The binder covered a largely helical surface of flagellar assembly protein H from Candidatus Ornithocaccomicrobium faecavium. This surface ran from a stretch rich in glycine and alanine to a patch of larger hydrophobic side chains flanked by charged residues.

Target sequence: MCNLSQGIVERGIAQGIERGIAQGMERGIAQGIEKGIAQGMERGIAQGVEKGAFSATLASLRRLIANAGMSAEQAMNVLEIPASERPRYLAAMN

Starting sequence of the 63-residue minibinder: TLREKLDRIIEETERELEELEAEVEPAAADEGPDPAIGVFAGEVPAYRQVLYRLRRLRDSLDD

Folding the sequences together gives this model.
Amino acid sequence: MCNLSQGIVERGIAQGIERGIAQGMERGIAQGIEKGIAQGMERGIAQGVEKGAFSATLASLRRLIANAGMSAEQAMNVLEIPASERPRYLAAMN
Amino acid sequence: TLREKLDRIIEETERELEELEAEVEPAAADEGPDPAIGVFAGEVPAYRQVLYRLRRLRDSLDD
């Protein structure tokens, strides 16, 4: 008599724990995916912003050199490129 | 002359900026999060800074 009702209670508790773990894992995965998408989107936008700014500036430097006859140094002075960034632009122009 | 060359470069840069601004507005309206928006968001202010500096240089030359 007691063994049957104890077995039912123990199975009910185990099923409740198993459901609680599954629900917690599902919610944790959903939050992790949502956070991961948000962080990936933020990083992708930030990388795009930096890349876009670099590309536009580099194109303008090349126009000044090719079409206005400026040296690379003169063009970078005109566009007020920070000293810390100048080696990067020089490398890209070759 | 340098002034004429600068005027031409300024016009080309203005054209590039106008095309970029025309692209960004429809793309933002049609789609949700789009990583390409980041590239345009970097290009637009960079071209605006270029224009500002080129116009300053041109204006410093004799008319």
């Amino acid at each position: 008599m007691c063994n049957l009702s104890q077995g039912i209670v123990e199975r009910g508790i185990a099923q409740g724990i198993e459901r609680g773990i599954a629900q917690g894992m599902e919610r944790g995965i959903a939050q992790g995916i949502e956070k991961g998408i948000a962080q990936g989107m933020e990083r992708g936008i930030a990388q795009g912003v930096e890349k876009g700014a670099f590309s536009a500036t580099l194109a303008s430097l090349r126009r000044l050199i090719a079409n206005a006859g400026m040296s690379a140094e003169q063009a970078m002075n005109v566009l007020e490129i920070p000293a810390s960034e100048r080696p990067r632009y020089l490398a890209a122009m070759n | 002359t340098l002034r004429e060359k600068l005027d031409r470069i300024i016009e080309e840069t203005e054209r590039e900026l106008e095309e970029l601004e025309a692209e960004v507005e429809p793309a933002a309206a049609d789609e949700g999060p789009d990583p390409a928006i980041g590239v345009f968001a970097g290009e637009v202010p960079a071209y605006r800074q270029v224009l500002y500096r080129l116009r300053r240089l041109r204006d410093s030359l004799d008319d």

The binder's first helix initially faced target residues Arg63 to Ala68, while its second ran from target Gly48 to Glu80. Each trial was compared with the reference, the best design up to that point. All structures and outcomes described here were computed, and none was tested experimentally.

## Trial 1: V39Y

With V39Y in place, predicted binding was about the same as for the reference. In the binder's second helix, Val39 had rested against target Gly48. The tyrosine instead reached target Lys51 and Gly52 and hydrogen-bonded to Ser55, while binder Pro33 lost contact with target Met41. These gains and losses may have cancelled, and valine was retained.

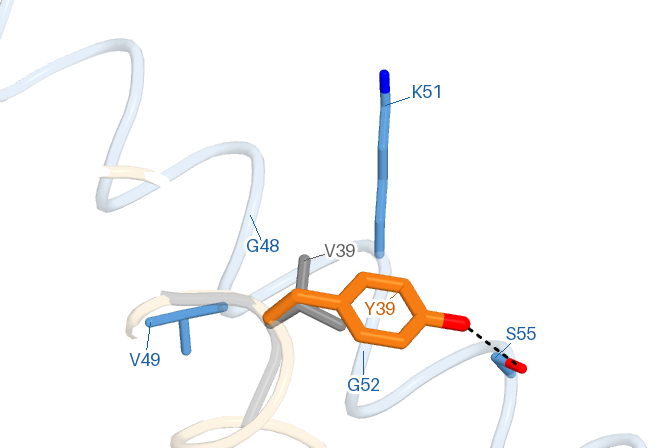
V39Y near target Gly48, Lys51, Gly52 and Ser55, with the old side chain in gray, the new one in orange and target residues in blue. Each close-up shows one of several predicted models, with close polar atoms joined by dashes; the text goes by what most predictions agree on, which may be fewer bonds.

## Trial 2: K5Q, P35M and G38F

Our calculations indicated that K5Q, P35M and G38F together disfavored complex formation. Gln5, in the first helix, preserved the contact with target Ala68, and position 35 still had no consistent partner. In the second helix, Phe38 met target Lys51 and Gly52, but the backbone hydrogen bond from Gly38 to target Val49 disappeared. Binder Ile37 gained target Ile45, while binder Pro33 and Val39 lost their contacts. No single mutation could be blamed, and all were discarded.

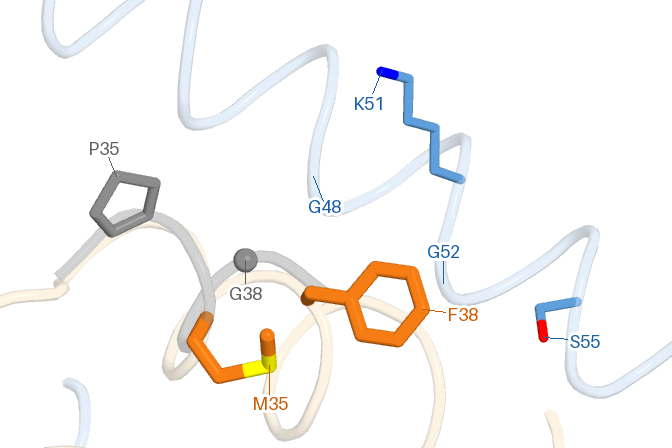
G38F and P35M, with the old binder laid onto the new pose and target Gly48, Lys51, Gly52 and Ser55 drawn.

## Trial 3: D34S

In this binder, D34S was predicted to boost binding. Asp34, in the loop between the helices, had only grazed target Met41. Serine lightly touched target Ile45 as well, although binder Pro33 lost its contact with that methionine. Removing a charge beside hydrophobic residues may have helped, but such faint contacts offered no firm explanation. This design became the reference.

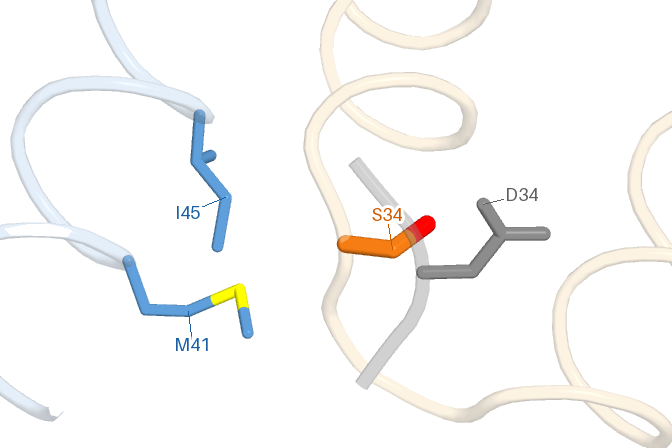
D34S beside target Met41 and Ile45.

## Trial 4: L6I, I37L and E43Q

With L6I, I37L and E43Q in place, modelled binding was stronger than for the reference. In the first helix, Ile6 added target Ala68 to the leucine's light contacts with Leu64 and Met70. In the second, position 37 remained without a consistent partner, and Gln43 lay against target Gly52 and Ala56 as glutamate had. Binder Arg53 regained a hydrogen bond to the backbone of target Leu79. A neutral amide might suit the small, nonpolar residues opposite position 43, but its contribution was not isolated. All three mutations were carried forward.

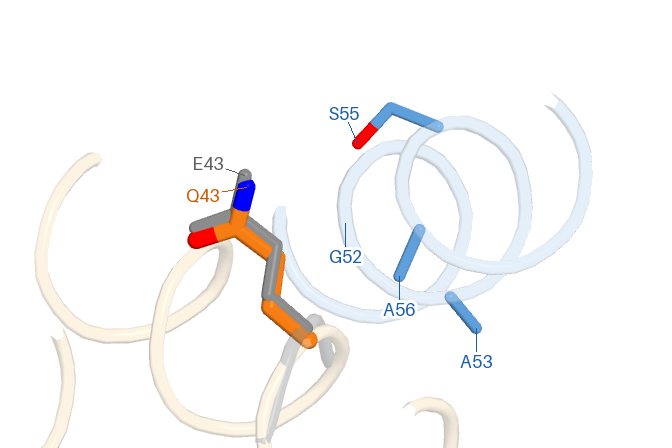
E43Q facing target Gly52, Ala53, Ser55 and Ala56.

## Trial 5: I9V

Our calculations indicated that I9V was neutral toward complex formation. Ile9, in the first helix, had nestled against target Arg63, Leu64 and Asn67. The shorter valine kept the arginine and leucine contacts, while target Asn67 instead formed a hydrogen bond with binder Glu12. A smaller branched side chain thus seemed sufficient, though the reference kept isoleucine.

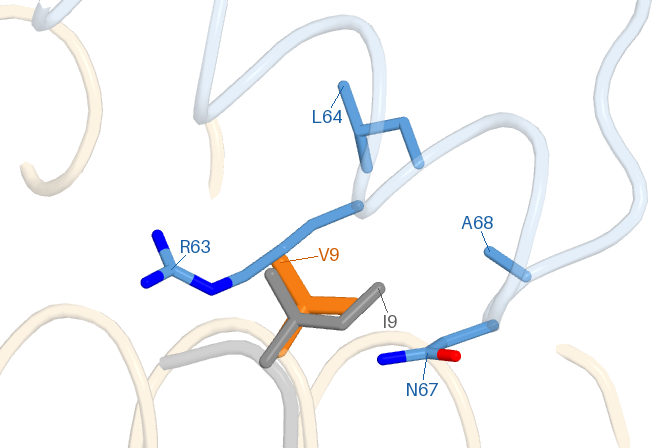
I9V among target Arg63, Leu64, Asn67 and Ala68.

## Trial 6: I6V, Q43L and R53N

The combination of I6V, Q43L and R53N sharply reduced predicted binding. Val6 no longer reached the target consistently, whereas Leu43 kept the contacts with target Gly52 and Ala56. Further along the second helix, Asn53 lay against target Val78, Leu79 and Glu80 and retained the hydrogen bond to the Leu79 backbone, but could not reproduce the arginine's salt bridge to Glu80. The cost could not be apportioned among the mutations, and none was kept.

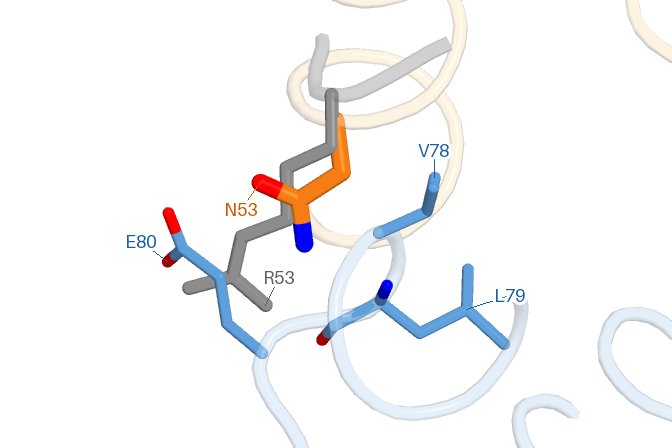
R53N next to target Val78, Leu79 and Glu80.

## Trial 7: E16K

With E16K in place, computed binding was essentially that of the reference. Glu16, in the first helix, had formed a salt bridge with target Arg63, whereas lysine found no lasting partner. Tolerance of a charge reversal suggested that this bridge contributed little, as is common for ion pairs exposed to water. The reference was unchanged.

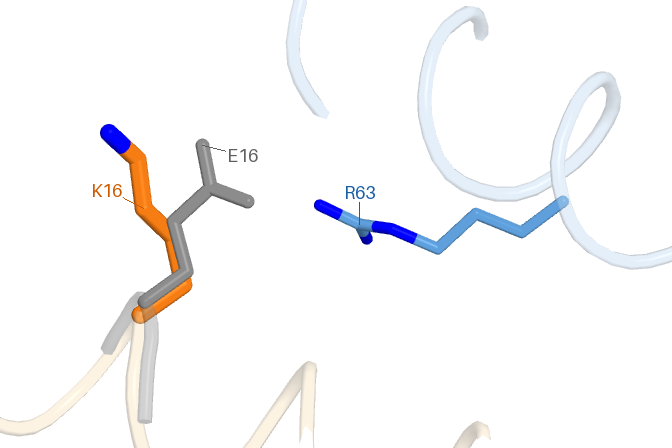
E16K near target Arg63.

## Trial 8: V39G

Our calculations indicated that V39G disfavored complex formation. Where binder Val39 had sat against target Gly48, glycine only brushed target Gly48, Val49 and Gly52. Since tyrosine had been tolerated, the position probably needed a side chain to cover this flat surface. Glycine may also have loosened the binder's helix. Valine was retained.

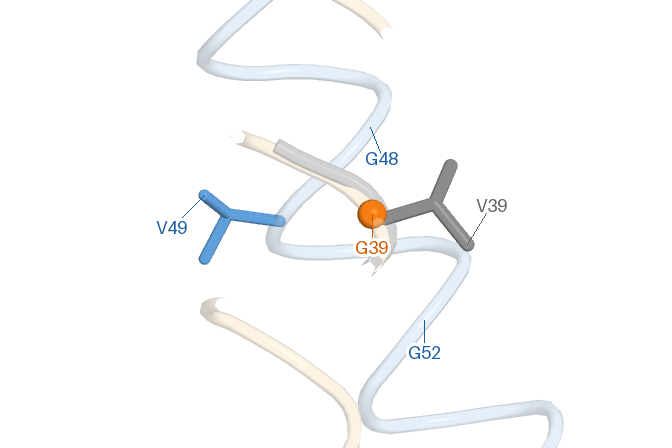
V39G opposite target Gly48, Val49 and Gly52.

## Trial 9: I6S

In this binder, I6S reduced predicted binding and was not adopted. Ile6 had made light contact with target Leu64, Ala68 and Met70, which the small, polar serine failed to maintain. Hydrophobic bulk here probably helped to close the edge of that patch or to support the binder's own fold. Valine had lost the same contacts in trial 6, although its separate effect was unknown.

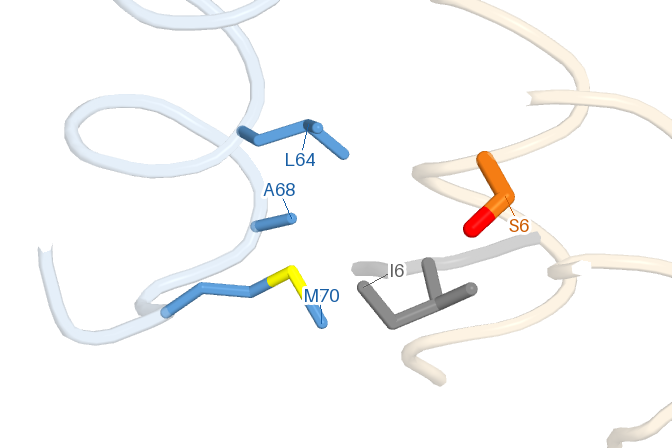
I6S near target Leu64, Ala68 and Met70.

## Trial 10: E12L

With E12L in place, predicted binding was comparable to that of the reference. Leucine replaced the salt bridge between binder Glu12 and target Arg63 with glancing contacts to target Arg63 and Asn67. Like the bridge from position 16, this first-helix ion pair appeared dispensable on its own. The reference kept glutamate.

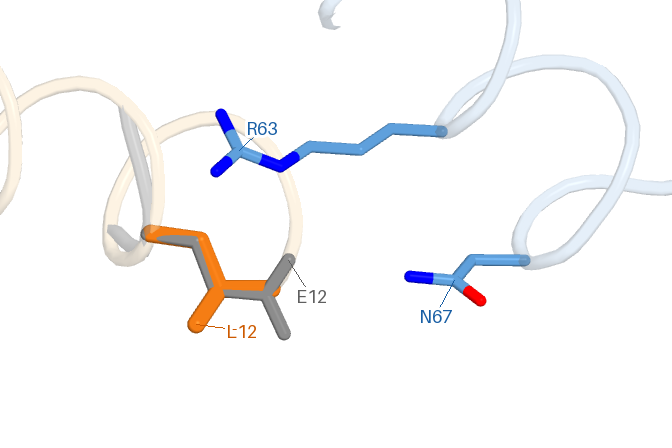
E12L beside target Arg63 and Asn67.

## Trial 11: Y47I

Our calculations indicated that Y47I disfavored complex formation, so it was discarded. Both tyrosine and isoleucine, midway along the second helix, contacted target Ala56. The salt bridge from binder Glu12 to target Arg63 was lost, but trial 10 had shown that loss to be tolerable. The contacts therefore left the result unexplained, although a broad ring might cover this shallow surface better than a branched side chain.

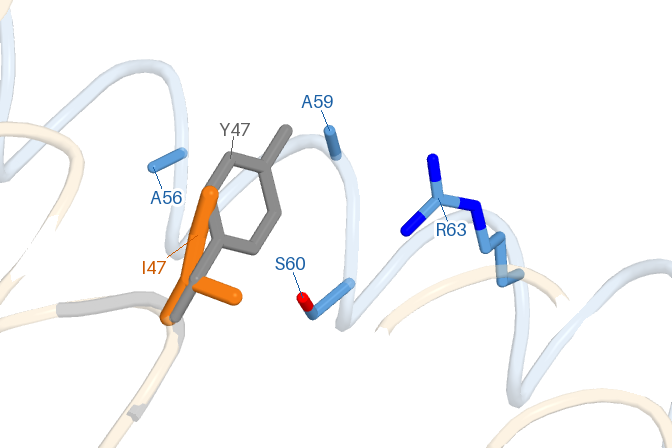
Y47I facing target Ala56, Ala59, Ser60 and Arg63.

## Trial 12: G38Y

In this binder, G38Y did not appreciably alter predicted binding. The backbone hydrogen bond between binder Gly38 and target Val49 gave way to tyrosine packing against target Ile45 and Gly48, and binder Pro35 lost contact with target Gly44. The new packing may have offset these losses. An aromatic ring was thus tolerable here, a further reason not to blame phenylalanine alone for trial 2. Glycine was retained.

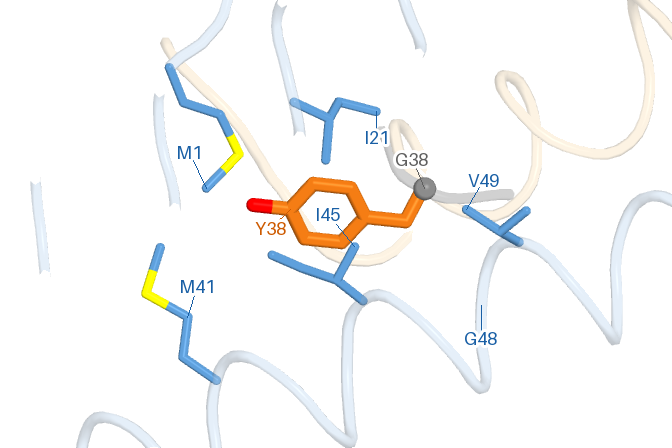
G38Y, with the old binder laid onto the new pose and target residues including Ile45, Gly48 and Val49 drawn.

## Trial 13: E16Y

With E16Y in place, modelled binding again matched the reference closely. Like lysine before it, tyrosine gave up the salt bridge to target Arg63 without forming a stable replacement. Acidic, basic and aromatic residues had now performed alike, suggesting that binder position 16 was peripheral. The mutation was not carried forward.

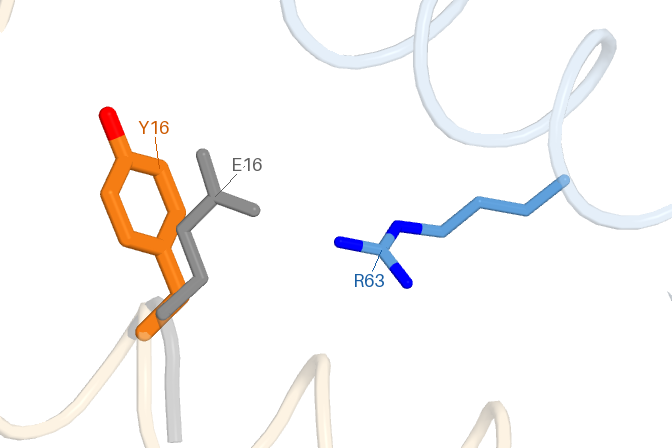
E16Y near target Arg63.

## Trial 14: L2I, I9L and P35E

Our calculations indicated that L2I, I9L and P35E together strongly disfavored complex formation. Ile2, at the start of the first helix, pressed more closely on target Ala68, while Leu9 kept target Arg63 and Leu64 but lost Asn67. Glu35 preserved the proline's contact with target Gly44 and added a salt bridge to Lys51.

Elsewhere, binder Pro33 gained target Met41, and binder Val39 formed a backbone hydrogen bond with target Gly48. However, binder Leu54 separated from target Leu64, and the bridge from binder Glu12 to target Arg63 broke. Disturbed packing around target Leu64 was a plausible cause, but no mutation was tested alone, and all were discarded.

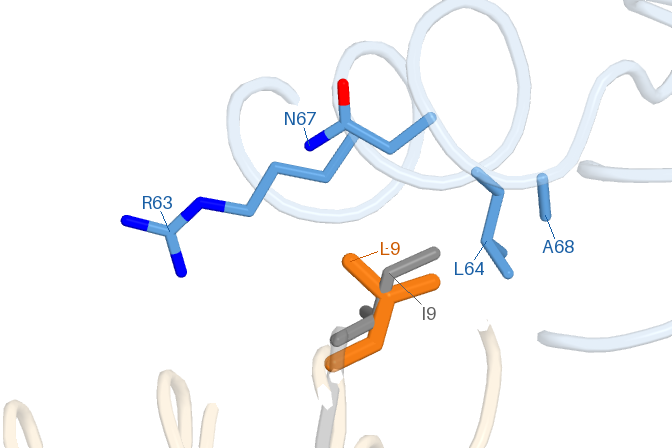
I9L among target Arg63, Leu64, Asn67 and Ala68.

## Trial 15: R53M

In this binder, R53M left predicted binding largely unaltered and was not kept. Methionine still lay along target Leu79 and Glu80, without the arginine's hydrogen bond or salt bridge. Packing by a long side chain therefore seemed sufficient, and the lost salt bridge was unlikely to explain trial 6 by itself.

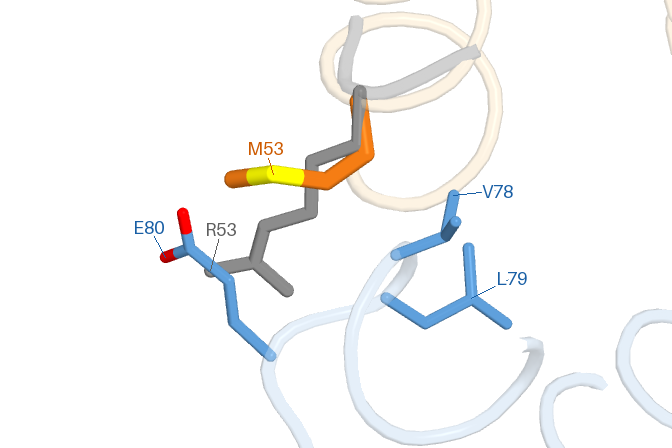
R53M against target Val78, Leu79 and Glu80.

## Trial 16: P26R

With P26R in place, predicted binding was stronger than for the reference. Neither residue at this late position in the first helix engaged the target consistently, yet the binder settled differently. Binder Pro35 moved from target Gly44 to Gly40, binder Leu37 met target Met41, and binder Val39 formed a backbone hydrogen bond with target Gly44. Binder Ile9 lost target Asn67, and binder Gly38 lost its bond to target Val49.

The benefit was presumably indirect: proline lacks the amide hydrogen needed for regular helical bonding, so replacing it may have reshaped the helix end and adjoining loop. This design became the reference.

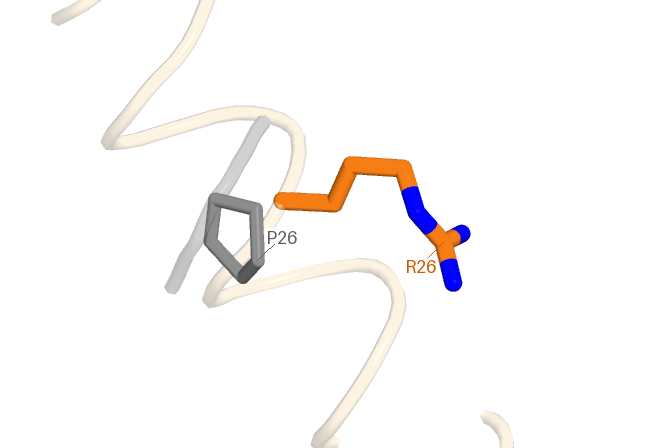
P26R, with the old binder laid onto the new pose and no target residue close enough to be drawn.

## Trial 17: I9Y

Our calculations indicated that I9Y strongly disfavored complex formation. Tyrosine kept the contacts with target Arg63 and Leu64 and also reached Ser60, hydrogen-bonding to its side chain and backbone. The binder moved, however. Its Pro35, Gly38 and Val39 reverted to their earlier partners, its Leu37 left target Met41, and its Glu12 lost target Arg63. The ring was probably too bulky for a site that accepted isoleucine and valine, and the mutation was discarded.

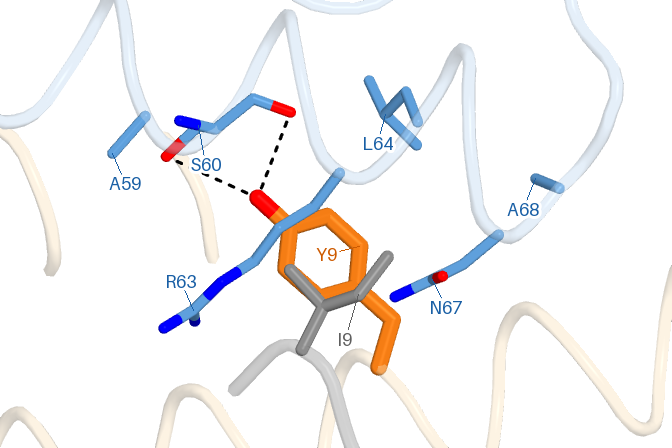
I9Y among target Ser60, Arg63, Leu64 and Asn67.

## The resulting design

The best design came from trial 16 and carried L6I, P26R, D34S, I37L and E43Q. It was predicted to bind far better than the starting design, through a confidently modelled interface.

Final sequence: TLREKIDRIIEETERELEELEAEVERAAADEGPSPALGVFAGQVPAYRQVLYRLRRLRDSLDD

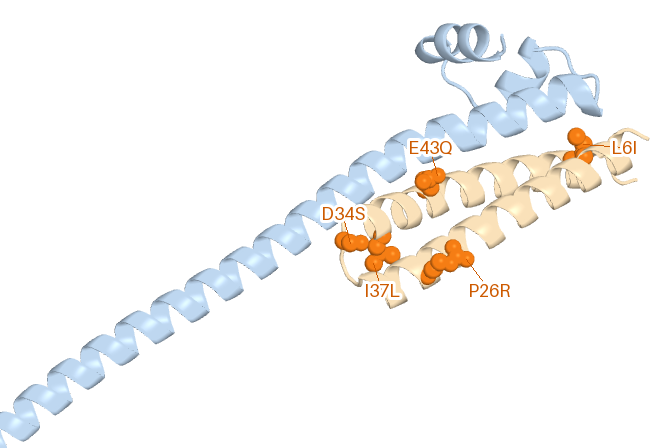
The whole final complex, with the target in pale blue, the binder in pale orange and side chains that differ from the start as orange spheres.

Around target Leu64, the predictions favored well-fitted hydrophobic side chains: isoleucine or valine at binder position 9, and isoleucine rather than serine at position 6. Binder Leu54 and Leu57 extended this patch toward target Met70 and Val78, although neither was varied. Along the target's glycine- and alanine-rich stretch, the calculations favored a side chain at binder position 39 and tyrosine over isoleucine at 47. Binder Pro35, Leu37, Gln43, Ala46 and Val50 also lined that stretch, but were not tested individually.

Charge pairing appeared less important. Binder positions 12, 16 and 53 could each lose a salt bridge without predicted cost, with a long side chain sufficing at 53, while the bridge from binder Arg56 to target Glu80 went untested. Near the loop, the predictions favored serine over aspartate at binder position 34 and arginine over proline at 26. They argued against tyrosine at position 9, against stripping bulk from positions 6 and 39, and against assuming that an added hydrogen bond or salt bridge would improve a design.